# Design review of a minibinder against a bacterial molybdenum hydroxylase

An arginine stood out at this site on a bacterial molybdenum hydroxylase, projecting from a helix beside a patch of aliphatic side chains. The starting design was a 94-residue minibinder. All structures and binding outcomes here were predicted by computation, and none came from an experiment.

Target sequence, possibly a single domain: MGRLVIVRGGGDLASGIIHRLFRAGYDIIVTETEFPTVIRRTVAYAAAVYAGSVTVEELQADYCPMNEALQKIRDGIIPVIADSGGESIRLYKPAAVVDAILAKKNLGTTLNAASAVIGVGPGFTAGRDVHAVIESMRGHDLGRVYL

Starting binder sequence: MPLPDTFILILPPFGGDDDDDDDPPPLAVFKIDGDMSPEEKKDKLEEELEDLRRRFRFNGDSELYLEIAKLLFREVMEYVEEEEEEERRRRRRR

Folding the sequences together gives this model.
């Protein structure tokens, strides 16, 4: 069991998650589409898709081919790869997958992706498509609480 | 400004100790008071995870899952607080 975490998505919230996991000692691969749509460049590792390389809070992330991801990790650099379909999950068999795409619906993450599969935000059903959902609710009627 | 009241953490099935395969595994649902400070929410989460750990006899993979969930919960809480503070700043400028 490696300590590799694949984080799906590199937007604003996802980048905070990536940074925190990196500081906790995890190896990270970030997956994105080829055309991420909304990015605050100073806080988002997904900006590497357009810029080739970005540094956010002293951590460098490089857009790179999937087969270069492990070398980037060895160099202390967070690889950002184009992988909408989860090919990197099948290839690298991470210890955990964190889905932080924040699309308000599940874009293909499943329980089989890793021993620990965690969805962030709305659009997941814990116990069915991910192992855990982390979501904040506003008001009294958000539909993520059940037994 | 309403604060988040609920975070849901649902654990993978542990296998082996449950004789009834017909039912889905129980969901672990945490309810966290939105009025708590970020530090209080963190402490409450740790208490709930420890109680859950005792109940379900976590192994090595389950401990990794809990560690990651705790880190993600902290980040989500900080992100929500930052968004709420930015909204309050915009309202004060009117």
């Amino acid at each position: 069991m490696g300590r590799l975490v694949i984080v799906r998505g590199g937007g604003d919230l996802a980048s905070g998650i990536i940074h925190r996991l990196f500081r906790a000692g995890y190896d990270i691969i970030v997956t994105e589409t080829e055309f991420p749509t909304v990015i605050r460049r100073t806080v988002a590792y997904a900006a590497a898709v357009y810029a080739g390389s970005v540094t956010v809070e002293e951590l460098q992330a490089d857009y790179c081919p999937m087969n270069e991801a492990l070398q980037k990790i060895r160099d202390g650099i967070i690889p950002v790869i184009a992988d909408s379909g989860g090919e990197s999950i099948r290839l690298y068999k991470p210890a955990a997958v964190v889905d932080a795409i924040l699309a308000k619906k599940n874009l293909g993450t499943t329980l089989n992706a890793a021993s620990a599969v965690i969805g962030v935000g709305p659009g997941f059903t814990a116990g069915r498509d991910v192992h855990a959902v982390i979501e904040s609710m506003r008001g009294h009627d958000l539909g993520r609480v059940y037994l | 400004m309403p604060l988040p009241d609920t975070f849901i953490l649902i654990l993978p099935p542990f296998g082996g100790d449950d004789d009834d395969d017909d039912d889905p595994p129980p969901l672990a649902v945490f309810k966290i008071d939105g009025d708590m400070s970020p530090e209080e929410k963190k402490d409450k989460l740790e208490e709930e995870l420890e109680d859950l750990r005792r109940r379900f006899r976590f192994n090595g993979d389950s401990e990794l899952y809990l560690e990651i969930a705790k880190l993600l919960f902290r980040e989500v809480m900080e992100y929500v607080e930052e968004e709420e503070e930015e909204e309050r700043r915009r309202r004060r400028r009117r």

The binder's second helix initially laid Leu64, Tyr65, Ile68, Leu71, Leu72 and Val76 across a surface that included target Leu13, Ile17, Leu21, Tyr26, Ile118 and Ile134. Binder Glu75 and Glu78 formed salt bridges with the arginine, target Arg20.

1. The Ile8Thr/Leu72Tyr variant was predicted to bind far less avidly than the starting design and was dropped. Binder Leu72 had nestled among target Ile17, Leu21, Val98, Ile118 and Ile134, while Ile8, in the binder's first strand, grazed target Val133 and Ile134. No reliable complex emerged. Tyrosine may have been too bulky for that hollow, although neither substitution was tested alone.

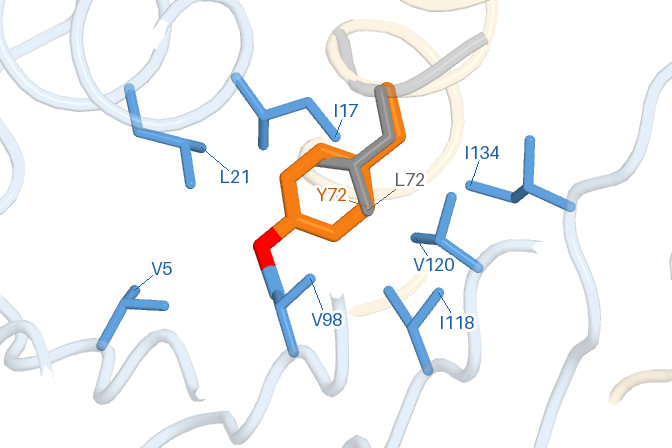
Leu72Tyr among target Ile17, Leu21, Val98, Ile118 and Ile134, with the old side chain gray, the new one orange and target residues blue. Each close-up shows one of several predicted models, with close polar atoms joined by dashes; the discussion ignores those that don't recur across predictions.

2. All told, the Met1Phe/Glu75Ser variant bound about the same in the model and was not retained. Binder position 1 made no lasting contact either way. Ser75 traded the salt bridge with target Arg20 for hydrogen bonds to the backbone of target Gly16 and Ile17, which perhaps compensated.

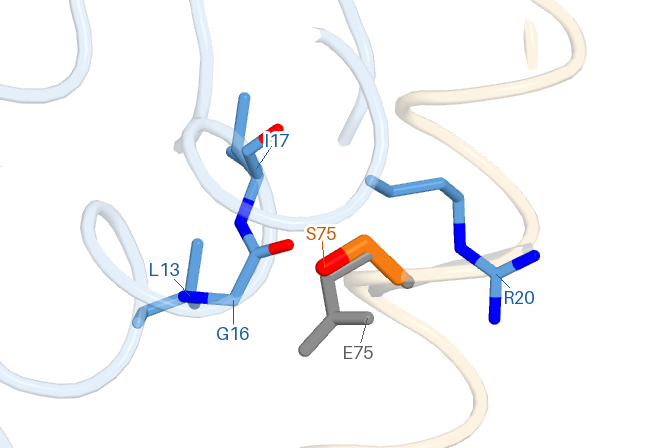
Glu75Ser beside target Gly16, Ile17 and Arg20.

3. Following Glu67Phe/Val76Ile, predicted binding was reduced, and the pair was discarded. On the binder helix, Glu67 had hydrogen-bonded to target Tyr26, and Val76 had rested against target Leu13 and Ile134. The variant could not be placed with confidence, so losing the hydrogen bond and crowding by isoleucine remained only possible causes.

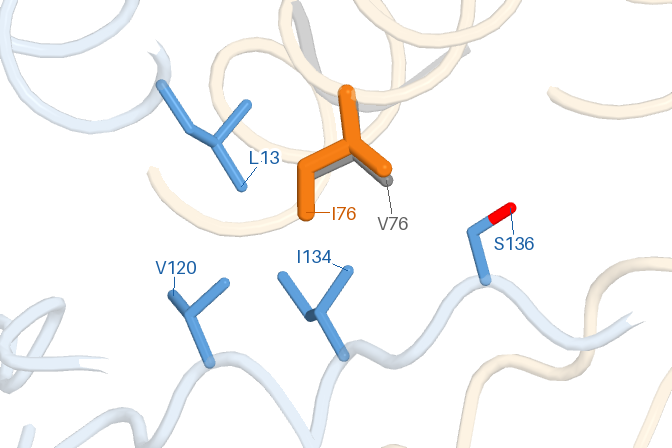
Val76Ile beside target Leu13, Val120 and Ile134.

4. For the Ile8Lys/Glu75Gln/Tyr79His variant, computed binding deteriorated, and the starting design stayed. The substitutions put a charge on the binder strand, neutralized a partner of target Arg20 and shrank the ring that had covered target Asp12 and Leu13. Without a dependable structure, their effects could not be separated.

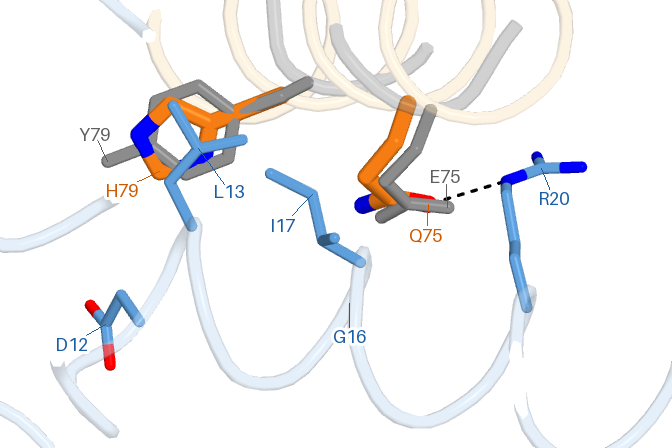
Glu75Gln and Tyr79His near target Asp12, Leu13 and Arg20.

5. Ile8Pro/Glu75Phe left a weaker predicted binder, which was set aside, and its placement was uncertain. Phenylalanine could not keep the salt bridge to target Arg20, but the Ser75 variant had tolerated that loss. Ring bulk, or proline disturbing the binder strand, therefore seemed a likelier cause.

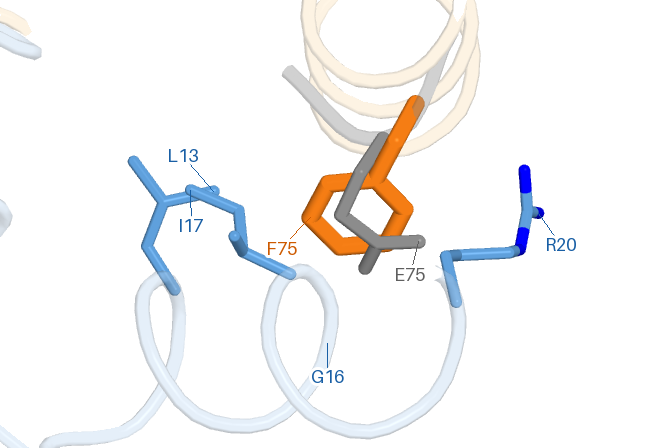
Glu75Phe near target Gly16, Ile17 and Arg20.

6. The Asp5Ile/Leu64Phe variant was expected to bind more avidly and became the working design. Binder Phe64 kept leucine's contacts with target Tyr26 and Ala95 and also reached target Arg3 and Ala96, while Ile5 only brushed the target. Binder Thr6 and Ile8 gained backbone hydrogen bonds to target Glu135 and Val133, respectively. Both the broader ring and this strand pairing may have helped, despite some lost helix contacts.

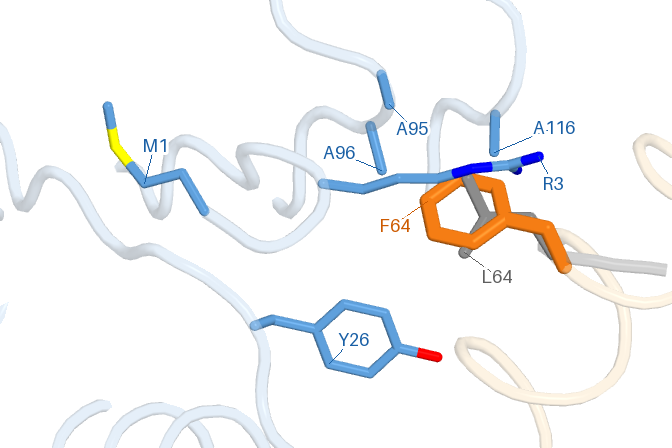
Leu64Phe among target Arg3, Tyr26, Ala95 and Ala96.

7. Overall, the Glu67Gln/Glu78Gln variant was modelled as binding much like the working design and was not adopted. Binder position 67 still skimmed target Tyr26. Gln78 replaced the salt bridge to target Arg20 with a hydrogen bond, suggesting that a neutral polar partner sufficed.

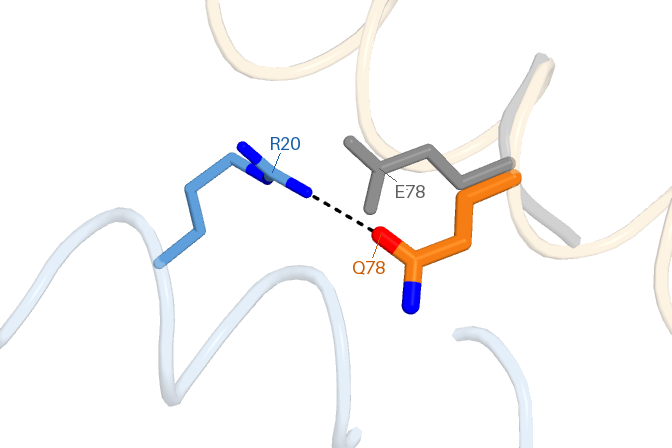
Glu78Gln beside target Arg20.

8. After Thr6Leu/Ala69Thr, predicted binding was essentially unaltered, and neither was kept. Binder Leu6 preserved the backbone bond to target Glu135 and added contact with target Leu142, while position 69 stayed marginal. Packing lost at binder Ile10 and Ile68 may have offset the gain.

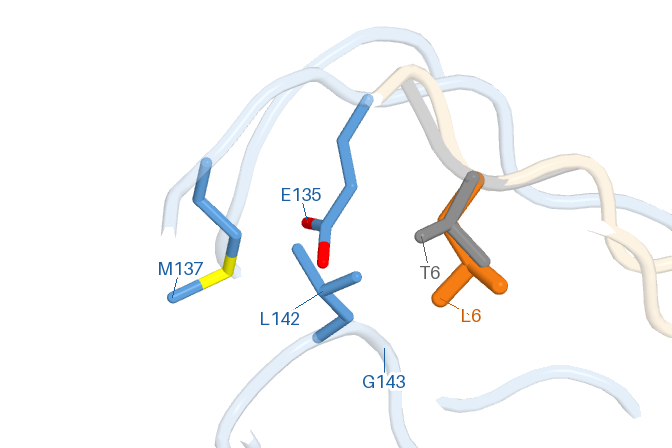
Thr6Leu near target Glu135, Met137 and Leu142.

9. For the Phe64Tyr/Tyr65Lys/Leu71Met variant, modelled binding deteriorated sharply, and the working design stood. Binder Tyr64 and Lys65 hydrogen-bonded to the target backbone, but the former lost target Arg3, Tyr26 and Ala96, and the latter lost target His131 and Ala132. Binder Met71 added target Ala24, while Thr6 lost its strand bond. The new polar contacts apparently could not replace the packing and pairing given up.

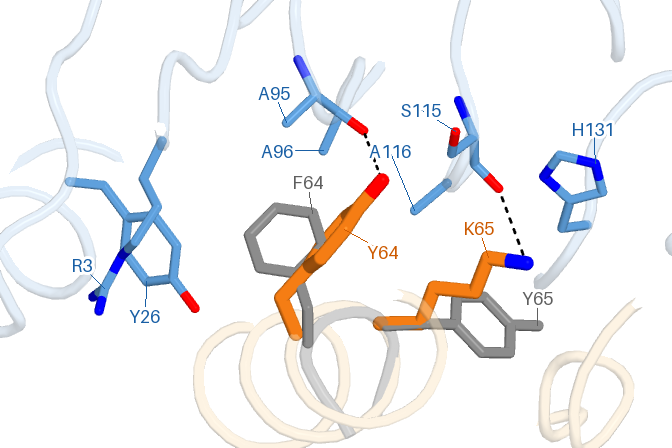
Phe64Tyr and Tyr65Lys among target Tyr26, Ala95, Ser115 and His131.

10. Pro4Lys/Lys31Tyr/Phe73Pro made the design a far weaker predicted binder and was rejected. Binder Pro4, in a loop, had contacted target Ser136 and Arg138, Phe73 had leaned on target Ile134, and Lys31 had no stable partner. No trustworthy arrangement was found. Proline breaking the interface helix was a plausible but unproven cause.

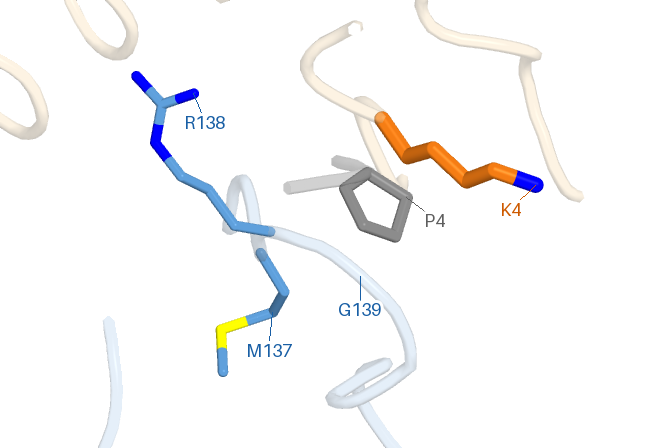
Pro4Lys near target Met137, Arg138 and Gly139.

11. The Ile5Leu/Glu78Lys variant was predicted to bind less avidly and was dropped. Binder Leu5 settled against target Ser136, but Lys78 put a positive charge beside target Arg20 in place of a salt bridge. Binder Ile8 and Ile10 also lost packing against target Ala126, Gly127 and His131. Either the repulsion or the loosened strand could have mattered.

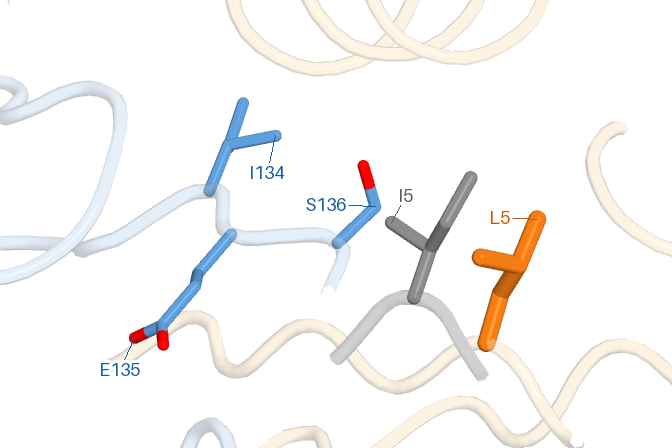
Ile5Leu alongside target Ile134, Glu135 and Ser136.

12. On balance, the Arg74Lys/Glu78Arg variant showed about the same computed binding and was not retained. Binder position 74 remained at the fringe of target Arg20, and Arg78 swapped the salt bridge for a like charge. Charge reversal alone thus seemed insufficient to explain the preceding decline.

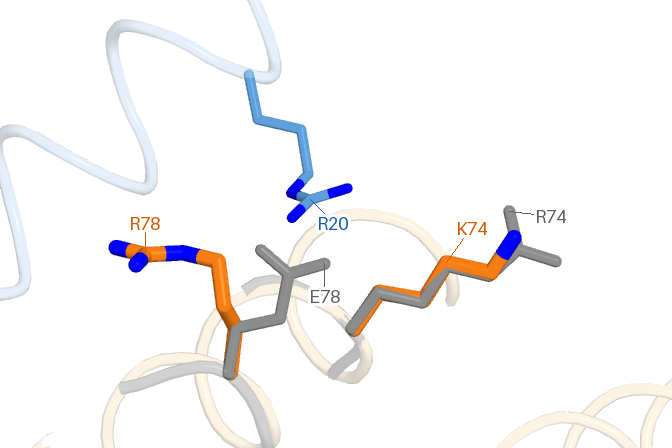
Arg74Lys and Glu78Arg around target Arg20.

13. Following Leu72Thr/Arg74Leu, predicted binding was enhanced, and both were carried forward. Binder Thr72 retained only target Ile17 and Ile134 from leucine's contacts, while Leu74 lay against target Arg20. Binder Glu67 and Ile68 gained packing on target Tyr26 and Ala96, respectively. Removing a positive charge may have helped, or the smaller threonine may have let the helix settle.

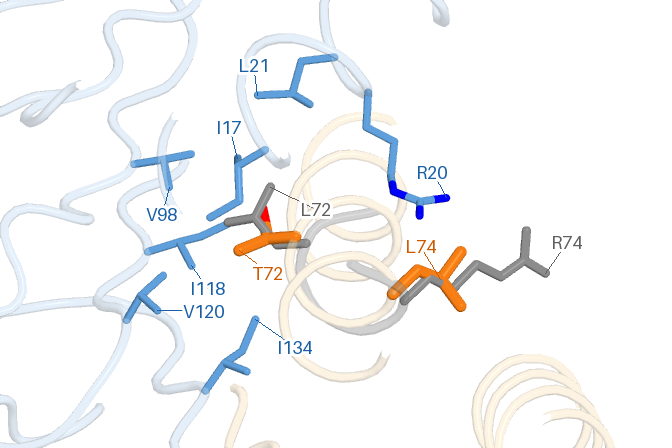
Leu72Thr and Arg74Leu near target Ile17, Arg20 and Ile134.

14. For the Phe73Met/Leu74Glu variant, modelled binding improved, making it the working design. Binder Met73 touched target Ile134 as phenylalanine had. Glu74 kept the packing against target Arg20 and added a salt bridge, a plausible benefit that could not be separated from the methionine's effect.

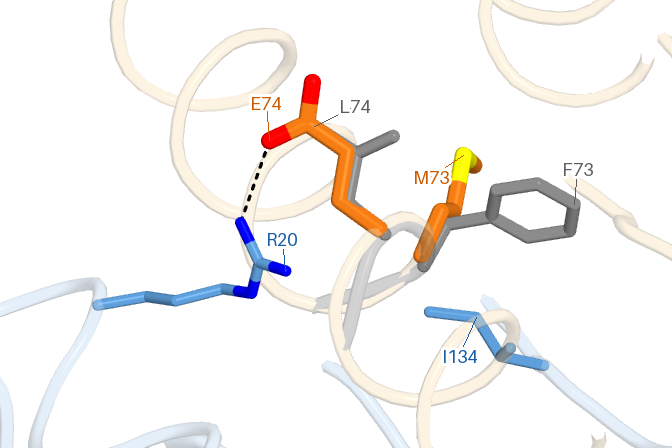
Phe73Met and Leu74Glu with target Ile134 and Arg20.

15. Pro12Tyr/Lys31His/Glu74Leu yielded a stronger predicted binder, which became the working design. Where proline had made no steady contact, the binder's loop residue Tyr12 lay against target Ala126, Gly127 and His131 and formed a backbone hydrogen bond with the last. His31, on the binder's second strand, grazed target Leu142. The binder shifted, losing its Thr6 bond to target Glu135 while its Leu3 and Pro4 bonded to target Arg138 and Gly139. These gains apparently outweighed the salt bridge lost at position 74.

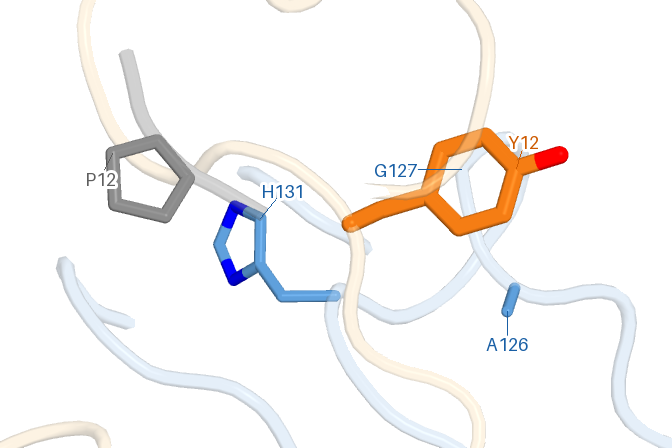
Pro12Tyr beside target Ala126, Gly127 and His131, with the old binder laid onto the new pose.

16. The Phe14Pro/Gly60Pro variant was expected to bind about as well as the working design and was not adopted. Binder Pro14 only skimmed target Ser115 and His131, where phenylalanine had packed, and Pro60 just reached target Arg3. A new backbone hydrogen bond from binder Gly15 to target His131 may have balanced these changes and contacts lost by binder Thr6 and Glu67.

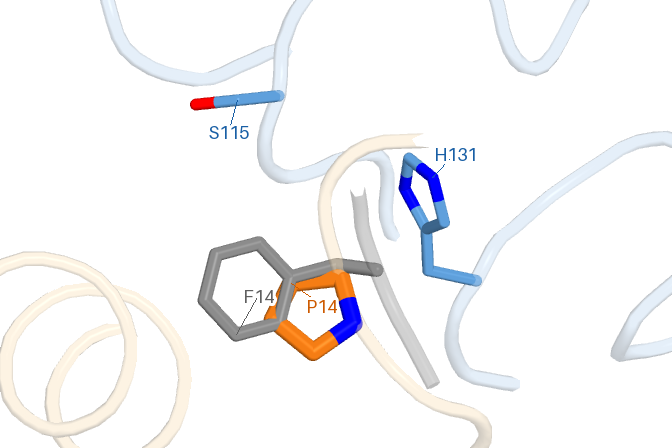
Phe14Pro beside target Ser115 and His131.

The best design was variant 15, carrying Asp5Ile/Pro12Tyr/Lys31His/Leu64Phe/Leu72Thr/Phe73Met/Arg74Leu. It was predicted to bind far better than the start, with a confidently modelled interface.

Final binder sequence: MPLPITFILILYPFGGDDDDDDDPPPLAVFHIDGDMSPEEKKDKLEEELEDLRRRFRFNGDSEFYLEIAKLTMLEVMEYVEEEEEEERRRRRRR

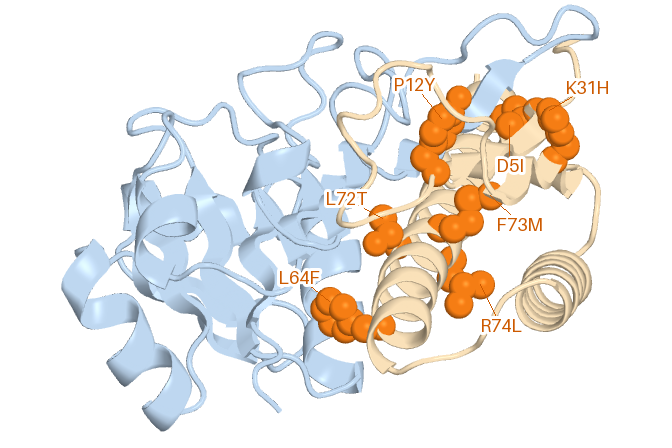
The final complex, with the target pale blue, the binder pale orange and side chains that differ from the start as orange spheres.

The predictions favored a binder combining a largely hydrophobic helix face with a paired strand. On the helix, that meant aromatic Phe64 and Tyr65 against target Tyr26 and His131, aliphatic Ile68 and Leu71 against target Leu21, and compact Thr72 and Val76, with Met73, around target Ile134. Along the strand and adjoining loop, binder positions 6, 8, 10 and 12 made backbone bonds to target Met137, Glu135, Val133 and His131, with Tyr12 adding packing. Binder Glu75 and Glu78 paired with target Arg20, although variants lacking either bridge could match the working design. The predictions disfavored variants with proline at binder position 8 or 73, an aromatic ring at 72 or 75, or more polar replacements at 64 and 65, though each was tested only alongside other substitutions.